# Reshaping an antibody against a bacterial acyl-CoA-binding protein

We began with an antibody Fv whose heavy and light variable domains sat against the helices and loops of an acyl-CoA-binding protein from Gammaproteobacteria. Every structure here, and every gain or loss in binding, was computed rather than measured.

The target: MTFSQFCRRAIMPFHTQTVKDYAMSDLQKAFEEALNYVKTAEGDFSPSNEMKLEMYALYKQASEGDVSGSRPGMMDFVGRAKYDAWSKLQGVSKDEAMQRYVDVIADLKKRYS

The starting design: VH: QVQLQESGPGLVKPSETLSLTCTVSGFSSSEDLDHWVRQAPGKGLEWLGVIASDGKTSYNTPFTSRLTISVDTSKNQFSLKLSSVTAADTAVYYCARSLDITSQHWGQGTLVTVSS VL: EIVLTQSPDFQSVTPKEKVTITCRASQSTFLGVHWYQQKPDQSPKLLIKHSSQLASGIPSRFSGSGSGTDFTLTINSLEAEDAATYYCQQLSNNSVTFGQGTKLEIK

Predicted starting complex, target first:
Amino acid sequence: MTFSQFCRRAIMPFHTQTVKDYAMSDLQKAFEEALNYVKTAEGDFSPSNEMKLEMYALYKQASEGDVSGSRPGMMDFVGRAKYDAWSKLQGVSKDEAMQRYVDVIADLKKRYS
Amino acid sequence: QVQLQESGPGLVKPSETLSLTCTVSGFSSSEDLDHWVRQAPGKGLEWLGVIASDGKTSYNTPFTSRLTISVDTSKNQFSLKLSSVTAADTAVYYCARSLDITSQHWGQGTLVTVSS
Amino acid sequence: EIVLTQSPDFQSVTPKEKVTITCRASQSTFLGVHWYQQKPDQSPKLLIKHSSQLASGIPSRFSGSGSGTDFTLTINSLEAEDAATYYCQQLSNNSVTFGQGTKLEIK
Repeated sequence: MTFSQFCRRAIMPFHTQTVKDYAMSDLQKAFEEALNYVKTAEGDFSPSNEMKLEMYALYKQASEGDVSGSRPGMMDFVGRAKYDAWSKLQGVSKDEAMQRYVDVIADLKKRYS
Repeated sequence: QVQLQESGPGLVKPSETLSLTCTVSGFSSSEDLDHWVRQAPGKGLEWLGVIASDGKTSYNTPFTSRLTISVDTSKNQFSLKLSSVTAADTAVYYCARSLDITSQHWGQGTLVTVSS
Repeated sequence: EIVLTQSPDFQSVTPKEKVTITCRASQSTFLGVHWYQQKPDQSPKLLIKHSSQLASGIPSRFSGSGSGTDFTLTINSLEAEDAATYYCQQLSNNSVTFGQGTKLEIK
């Protein structure tokens, strides 16, 4: 996979833009590497359910910013847990969320290496 | 120090309505979820339903036609009504409060016997 | 609805030994399962939340593991007071279910 292909796959799609490669910051590159590690990790990588919620929330904050949409209904326990975890990050910048995500994955790599 | 206590009649006749109240003391949050769970003698735990502080409910499917759960947040109470009872509804009834979606606080349970 | 199936239904166990109880979900659970202990004539007590997180005040001989559909409760070095019935629970997709229970007795 070329660098330009990596950038297009890892960057949020633009609704109306022509297809172009983007230069990425060092932080953005680290974030995309962490996402890829999680996607391709093998059976020795086993985060707790609590850690999965934290990783979800940081991913959403990094990708979309502050929580949006209605809180899921009370019997949608998974949806509510995800929404509530994301909402606790309100006000955290996208870059800070990216850095925290990278740090969480780095720590998990140390535990499973 | 959250404490839950079930109260209500221990004996109910067949075809009548089983009615219980759970009184909660100690700290409460608008995010608490309150459950009713029962256990027939010698059997496992059976979830009946849940209510949120805003009065929204969800019921276990077999009970949707017979079960009503209600809440009075001003009194820190929630209640159960199970209509058209039979001997199969004989059980220990527990109230429970979930914090972080797990039920960390349980009442002591109250036996309700359905008998003529 | 997500069905939780525990194994075994009953086990006679010797103190100091390692005991393993399993819980299988009919569908994947994102929040995992929660484990409860119920001693005779007592209310259930939360042991493990989210498959692996020890609840406050629970002895470290209890541990949980698993993800997806297969979960395990482990008691390392069983104590006599651990004789009880154990239940797994899940909450997802507008569904709350318990496993059927696993009863542990002391030999």

Numbering runs sequentially along each chain, and antibody residues are marked heavy or light. The center of the interface was hydrophobic. Heavy L33 and light L31, L91 and V96 gathered around target F77, with light L31 also reaching target V78. Nearby, heavy A52 lay against target M74, and heavy V50 and S58 against target M75.

Light F30 rested on target K52, L53, V78 and K82, and its backbone hydrogen-bonded to target N49, as did light S51. Light N94 leaned on target M75 and made hydrogen bonds to the target backbone at M75 and D76. Heavy E31 formed salt bridges with target R71 and R80.

## Trial 1: Heavy L33I and light F30V

Swapping in heavy L33I and light F30V was predicted to leave a weaker binder. Heavy L33 had touched target F77, and light F30 had spanned target K52, L53, V78 and K82. The variant could not be placed reliably, so we can only infer that valine was too small to replace the ring, or that isoleucine's branching fitted poorly. We kept the starting design.

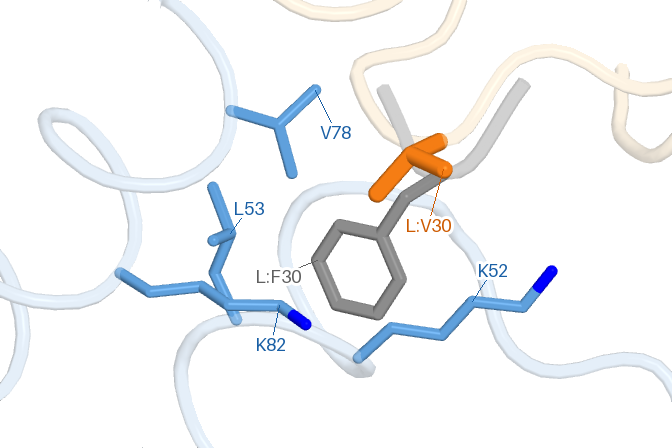
Light F30V is shown with the old side chain in gray, the new one in orange, and target K52, L53, V78 and K82 in blue. Throughout, dashed lines are the polar contacts of just the one model drawn; some don't hold up in repeat predictions, and the text doesn't count them.

## Trial 2: Light L31T/S92L/N94I

Introducing light L31T/S92L/N94I lowered the predicted affinity. Light L31 had covered target F77 and V78, light S92 had grazed them, and light N94 had bonded to the target backbone. No trustworthy pose emerged. Threonine offers less hydrophobic surface, leucine needs more room than serine, and isoleucine's side chain cannot hydrogen-bond, so any of the three might have contributed.

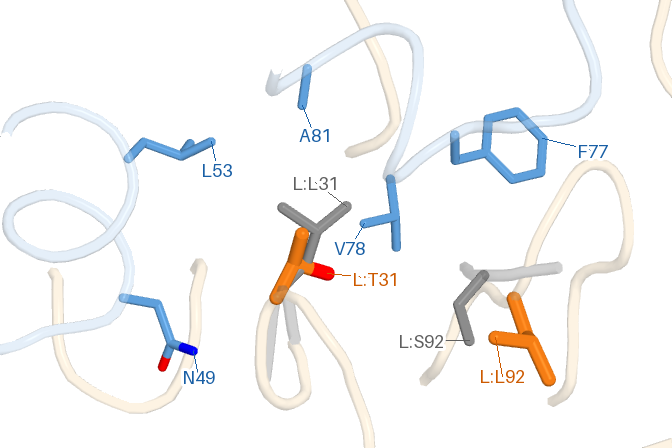
Light L31T/S92L is overlaid on the earlier pose, near target F77, V78 and A81.

## Trial 3: Light L31V/H50F/V96M

Against the best design so far, still the original, light L31V/H50F/V96M was computed to be worse. Light L31 and V96 had both met target F77, while light H50 brushed target N49. The new arrangement was uncertain, but all three replacements were hydrophobic, suggesting that greasiness alone was not enough.

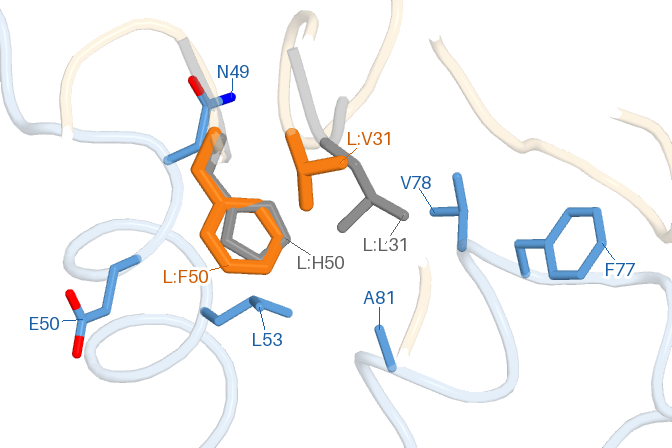
Light L31V/H50F is laid onto the earlier pose, with target N49, E50, F77 and V78.

## Trial 4: Heavy I101S and light T29V

Introducing heavy I101S and light T29V increased the modelled affinity. Heavy position 101 had no stable target contact before or after, and light position 29 merely traded a glancing touch on target N49 for one on K52. Next door, however, light F30 gained a backbone hydrogen bond to target K52. Perhaps valine adjusted that loop, though we cannot separate the two changes. Both were carried forward.

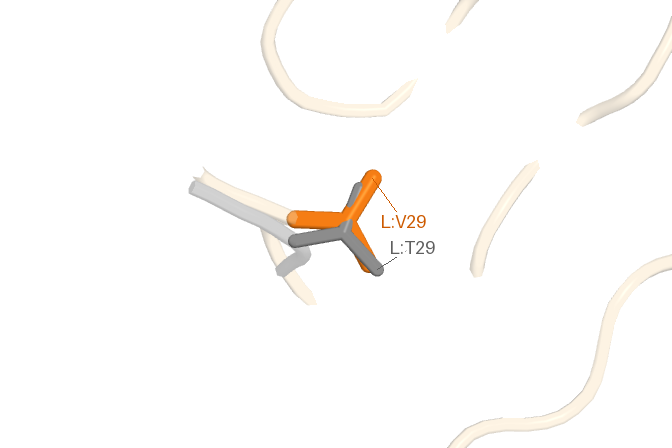
Light T29V appears with no target residue close enough to draw.

## Trial 5: Light S95P/V96L

Light S95P/V96L was predicted to raise binding. At light position 95, proline gave up serine's faint contact with target F77, while light L96 met that ring as valine had. Leucine's longer reach may have suited it, or proline may have stiffened the loop.

The contacts alone did not explain the gain. Light F30 lost its new bond to target K52, light L91 eased off target F77, and light N94 lost its backbone-to-backbone bond with target M75. Still, both changes joined the best design so far.

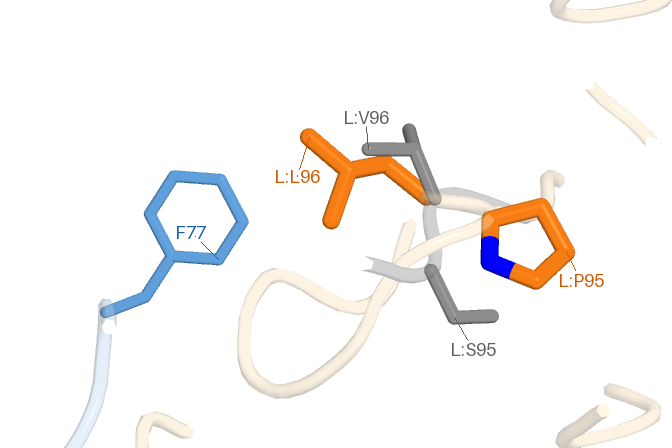
Light S95P/V96L is seen with target F77, the old binder superimposed on the new pose.

## Trial 6: Heavy A52F and light G32S

Let's talk about heavy A52F with light G32S. The pair badly hurt predicted binding and was dropped. Heavy A52 had nestled against target M74, and light G32 had skimmed target N49. With no dependable structure for the variant, crowding is only a guess: phenylalanine needs far more room than alanine, and even serine can strain a glycine site.

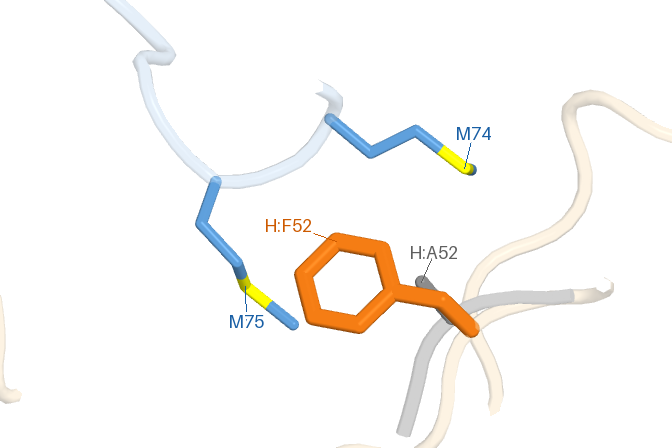
Heavy A52F is overlaid on the earlier pose beside target M74 and M75.

## Trial 7: Light F30E/L31S/N93A

Swapping in light F30E/L31S/N93A gave a far weaker predicted binder, with no convincing pose. Light N93 had made no lasting contact. But light F30, by now also reaching target F6, had joined light L31 in covering the patch around target V78. Polar replacements probably gave up that packing, and nearby target K52 and K82 apparently did not reward glutamate enough to compensate.

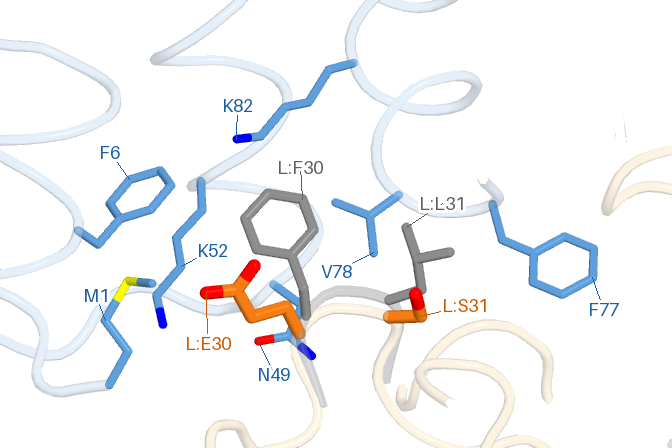
Light F30E/L31S is placed on the earlier pose among target F6, K52, F77, V78 and K82.

## Trial 8: Light F30S/L96P

Introducing light F30S/L96P sharply lowered the expected affinity. It removed the ring lying across target K52, L53, V78 and K82, along with the leucine against target F77. The new contacts could not be established, but shrinking both side chains plausibly weakened two hydrophobic patches at once. A second consecutive proline may also have distorted its loop.

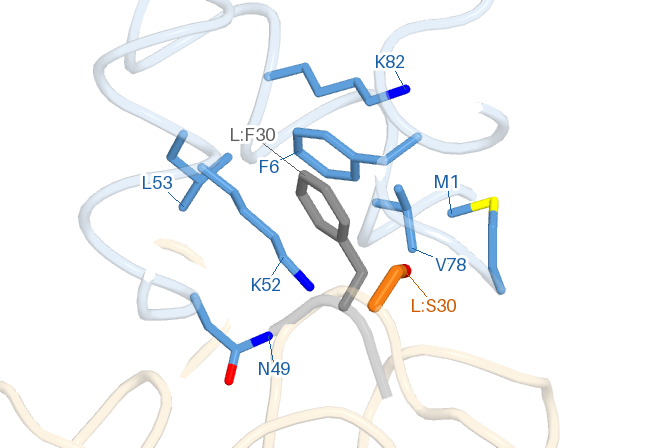
Light F30S is shown with target F6, K52, L53, V78 and K82.

## Trial 9: Light L31I/L96F

Compared with the best design so far, from trial 5, light L31I/L96F was predicted to be worse. Light I31 kept target V78 but lost F77. Light F96 still lay against target F77, and light L91 regained its contact there. Isoleucine branches closer to the backbone than leucine and may have fitted less well, although the bulkier light F96 could equally have been responsible.

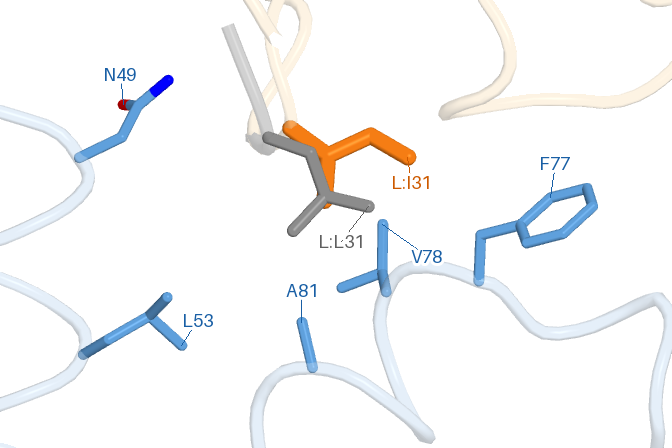
Light L31I appears beside target L53, F77, V78 and A81.

## Trial 10: Heavy E31D and light S92I

Introducing heavy E31D and light S92I greatly decreased the computed affinity and left the pose unresolved. Heavy E31 had paired with target R71 and R80. Aspartate keeps the charge but is one carbon shorter, so it may have fallen short of them. Isoleucine might also have crowded target F77 and V78, which light S92 had only brushed.

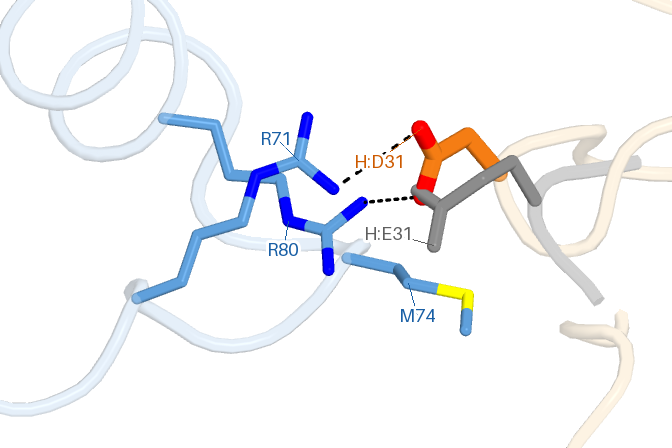
Heavy E31D is drawn with target R71, M74 and R80.

## Trial 11: Heavy D54L and light G32H

Heavy D54L with light G32H was predicted to lower binding severely. The original residues had only grazed target M74 and N49, respectively, and the variant had no reliable placement, so contacts tell us little. Histidine may not have fitted where glycine had, or losing aspartate may have unsettled the heavy-chain loop.

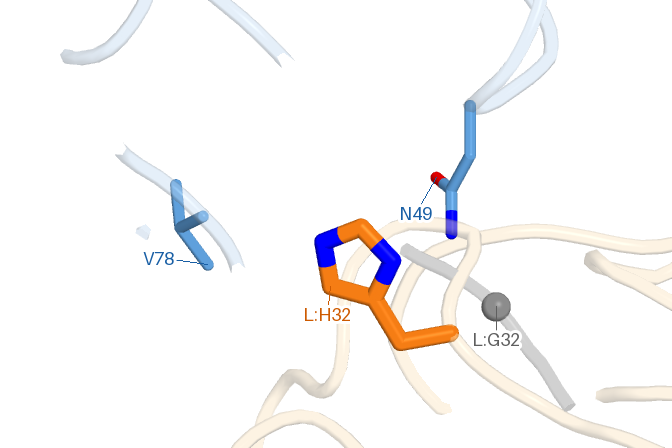
Light G32H is superimposed on the earlier pose near target N49 and V78.

## Trial 12: Heavy S30E/A52E and light N94S

Now consider heavy S30E/A52E with light N94S. This did considerable harm to modelled binding. Heavy A52 had rested on target M74, with heavy S30 at its fringe, while light N94 by then only skimmed target M75 and F77. The new geometry was unclear, but two negative charges beside a nonpolar methionine would probably be costly to bury.

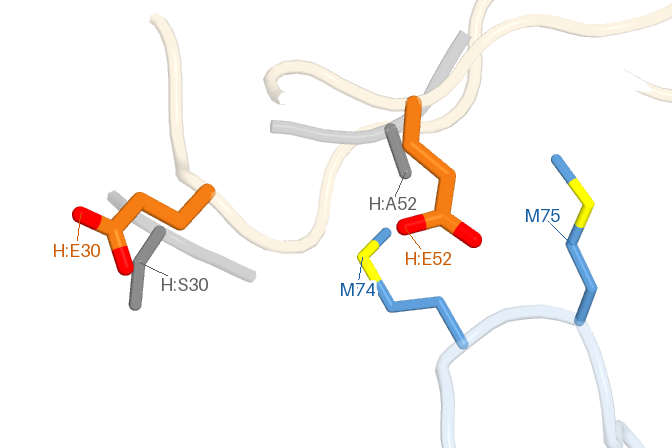
Heavy S30E/A52E is shown with target M74 and M75.

## Trial 13: Heavy E31D/L33N

Swapping in heavy E31D/L33N was expected to leave a much weaker binder, and no credible pose resulted. It shortened the partner of target R71 and R80, and put a polar amide where leucine had covered target M74 and F77. Heavy E31D had now accompanied two large losses, which suggests that reach mattered, though neither trial isolated it.

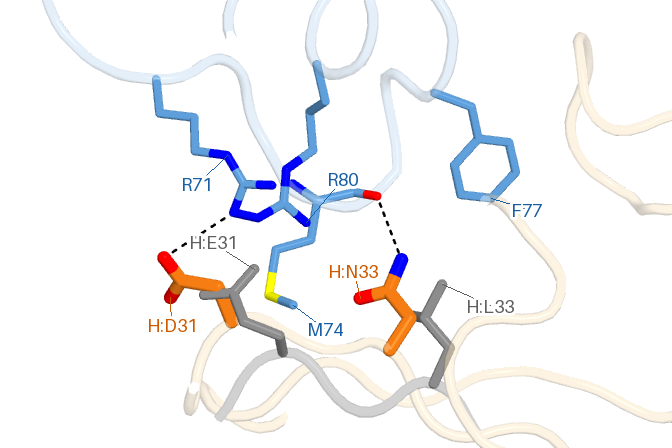
Heavy E31D/L33N appears among target R71, M74, F77 and R80.

## Trial 14: Light S51A/L96V

Introducing light S51A/L96V lowered the predicted affinity. Light S51's contact with target N49 had already become faint, and alanine made no steady contact at all. Returning light position 96 to valine lost the packing against target F77. That fits the idea that leucine's length was useful, but the missing serine hydroxyl could also have mattered.

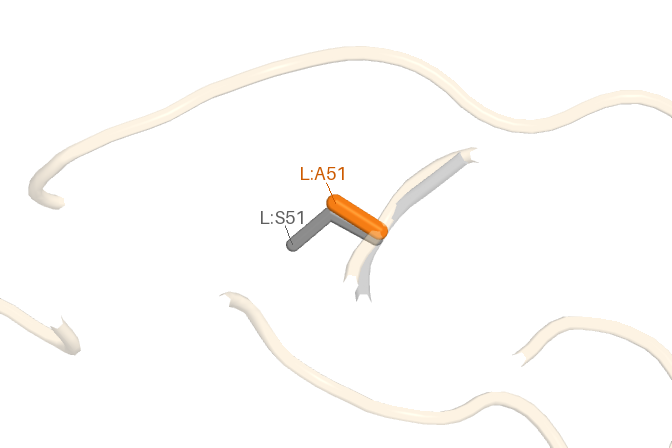
Light S51A is shown with the old binder laid onto the new pose and no target residue within drawing range.

## Trial 15: Light V29T/S51A/P95S

Against the best design so far, still from trial 5, light V29T/S51A/P95S was computed to be worse. The contacts hardly moved and offered no clear reason. Light T29 grazed target K52 as well as N49, light A51 brushed target N49 as serine had, and light S95 recovered a faint touch on target F77. The loss could have come from either reversal or from light S51A, shared with the previous trial.

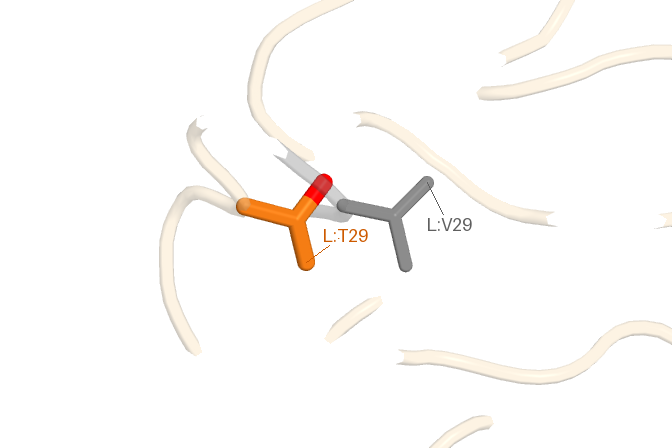
Light V29T is pictured with no target residue near enough to include.

## Trial 16: Light F30W/L31I

Introducing light F30W/L31I decreased the modelled affinity, and neither change was kept. Light W30 still covered target K52, L53, V78 and K82, but lacked phenylalanine's contact with target F6 and its backbone bond to target N49. Light I31 retained both target F77 and V78 this time. The larger ring may have shifted the backbone, though isoleucine remains a suspect too.

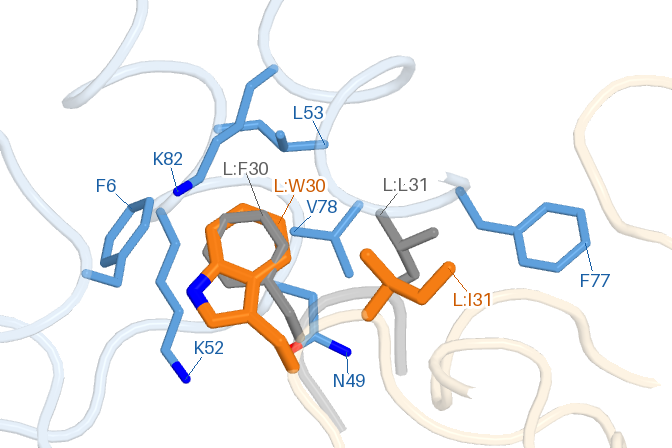
Light F30W/L31I is drawn with target F6, N49, K52, F77 and V78.

## Trial 17: Heavy S103I and light S51T/L91T

Heavy S103I with light S51T/L91T was predicted to raise binding, and all three changes were kept. Their own contacts did not explain why. Heavy position 103 had no stable contact either way, light T51 lost serine's slight touch on target N49, and light T91 grazed target F77 as leucine had.

The gains came elsewhere: heavy S58 settled against target M75, heavy S101 met target F77, and light F30 recovered its backbone bond to target K52. Together, the changes may have subtly reseated the antibody.

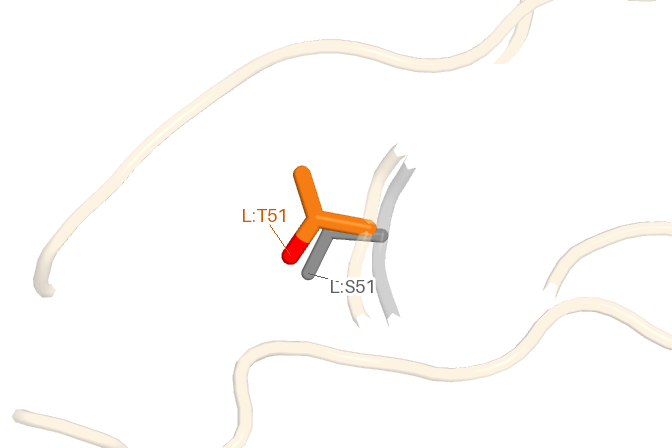
Light S51T is shown with the old binder superimposed on the new pose and no target residue close enough to draw.

## The final design

Trial 17 gave the best design overall, predicted to be far better than the start, with moderate confidence in its interface. It carried heavy I101S/S103I and light T29V/S51T/L91T/S95P/V96L.

Its sequence: VH: QVQLQESGPGLVKPSETLSLTCTVSGFSSSEDLDHWVRQAPGKGLEWLGVIASDGKTSYNTPFTSRLTISVDTSKNQFSLKLSSVTAADTAVYYCARSLDSTIQHWGQGTLVTVSS VL: EIVLTQSPDFQSVTPKEKVTITCRASQSVFLGVHWYQQKPDQSPKLLIKHTSQLASGIPSRFSGSGSGTDFTLTINSLEAEDAATYYCQQTSNNPLTFGQGTKLEIK

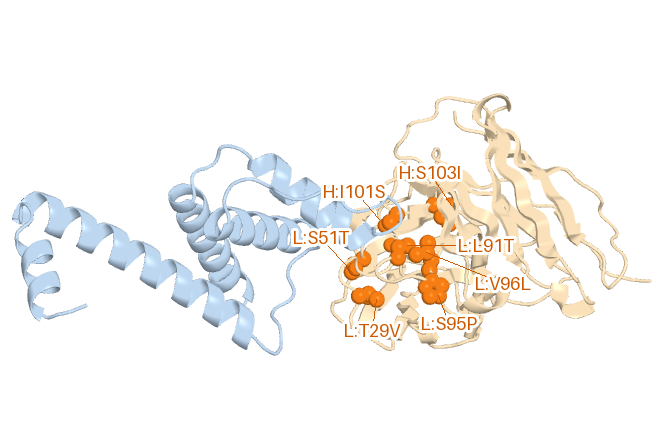
The whole complex shows the target in pale blue, the binder in pale orange, and side chains that differ from the start as orange spheres.

## What this target wants from a binder

The predictions favored a closely fitted, largely hydrophobic surround for target F77 and V78: leucines at heavy 33, light 31 and light 96, with a small serine at heavy 101. They favored phenylalanine at light 30, spread across target K52, L53, V78 and K82, and compact heavy V50, A52 and S58 against target M74 and M75.

Around that core, they favored glutamate's charge and length at heavy 31 for target R71 and R80. Polar residues completed the final rim, with light Q53 hydrogen-bonding to target E50, light S67 to target S46, and light N94 to the backbone of target M75, while light H50 lay against target N49.

Because changes always came in groups, the cautions are inferences. The predictions disfavored replacing light F30 or L31 even with close relatives, shortening heavy E31, and enlarging heavy A52, light G32 or light S92. The designs they preferred preserved those residues and made modest adjustments around them.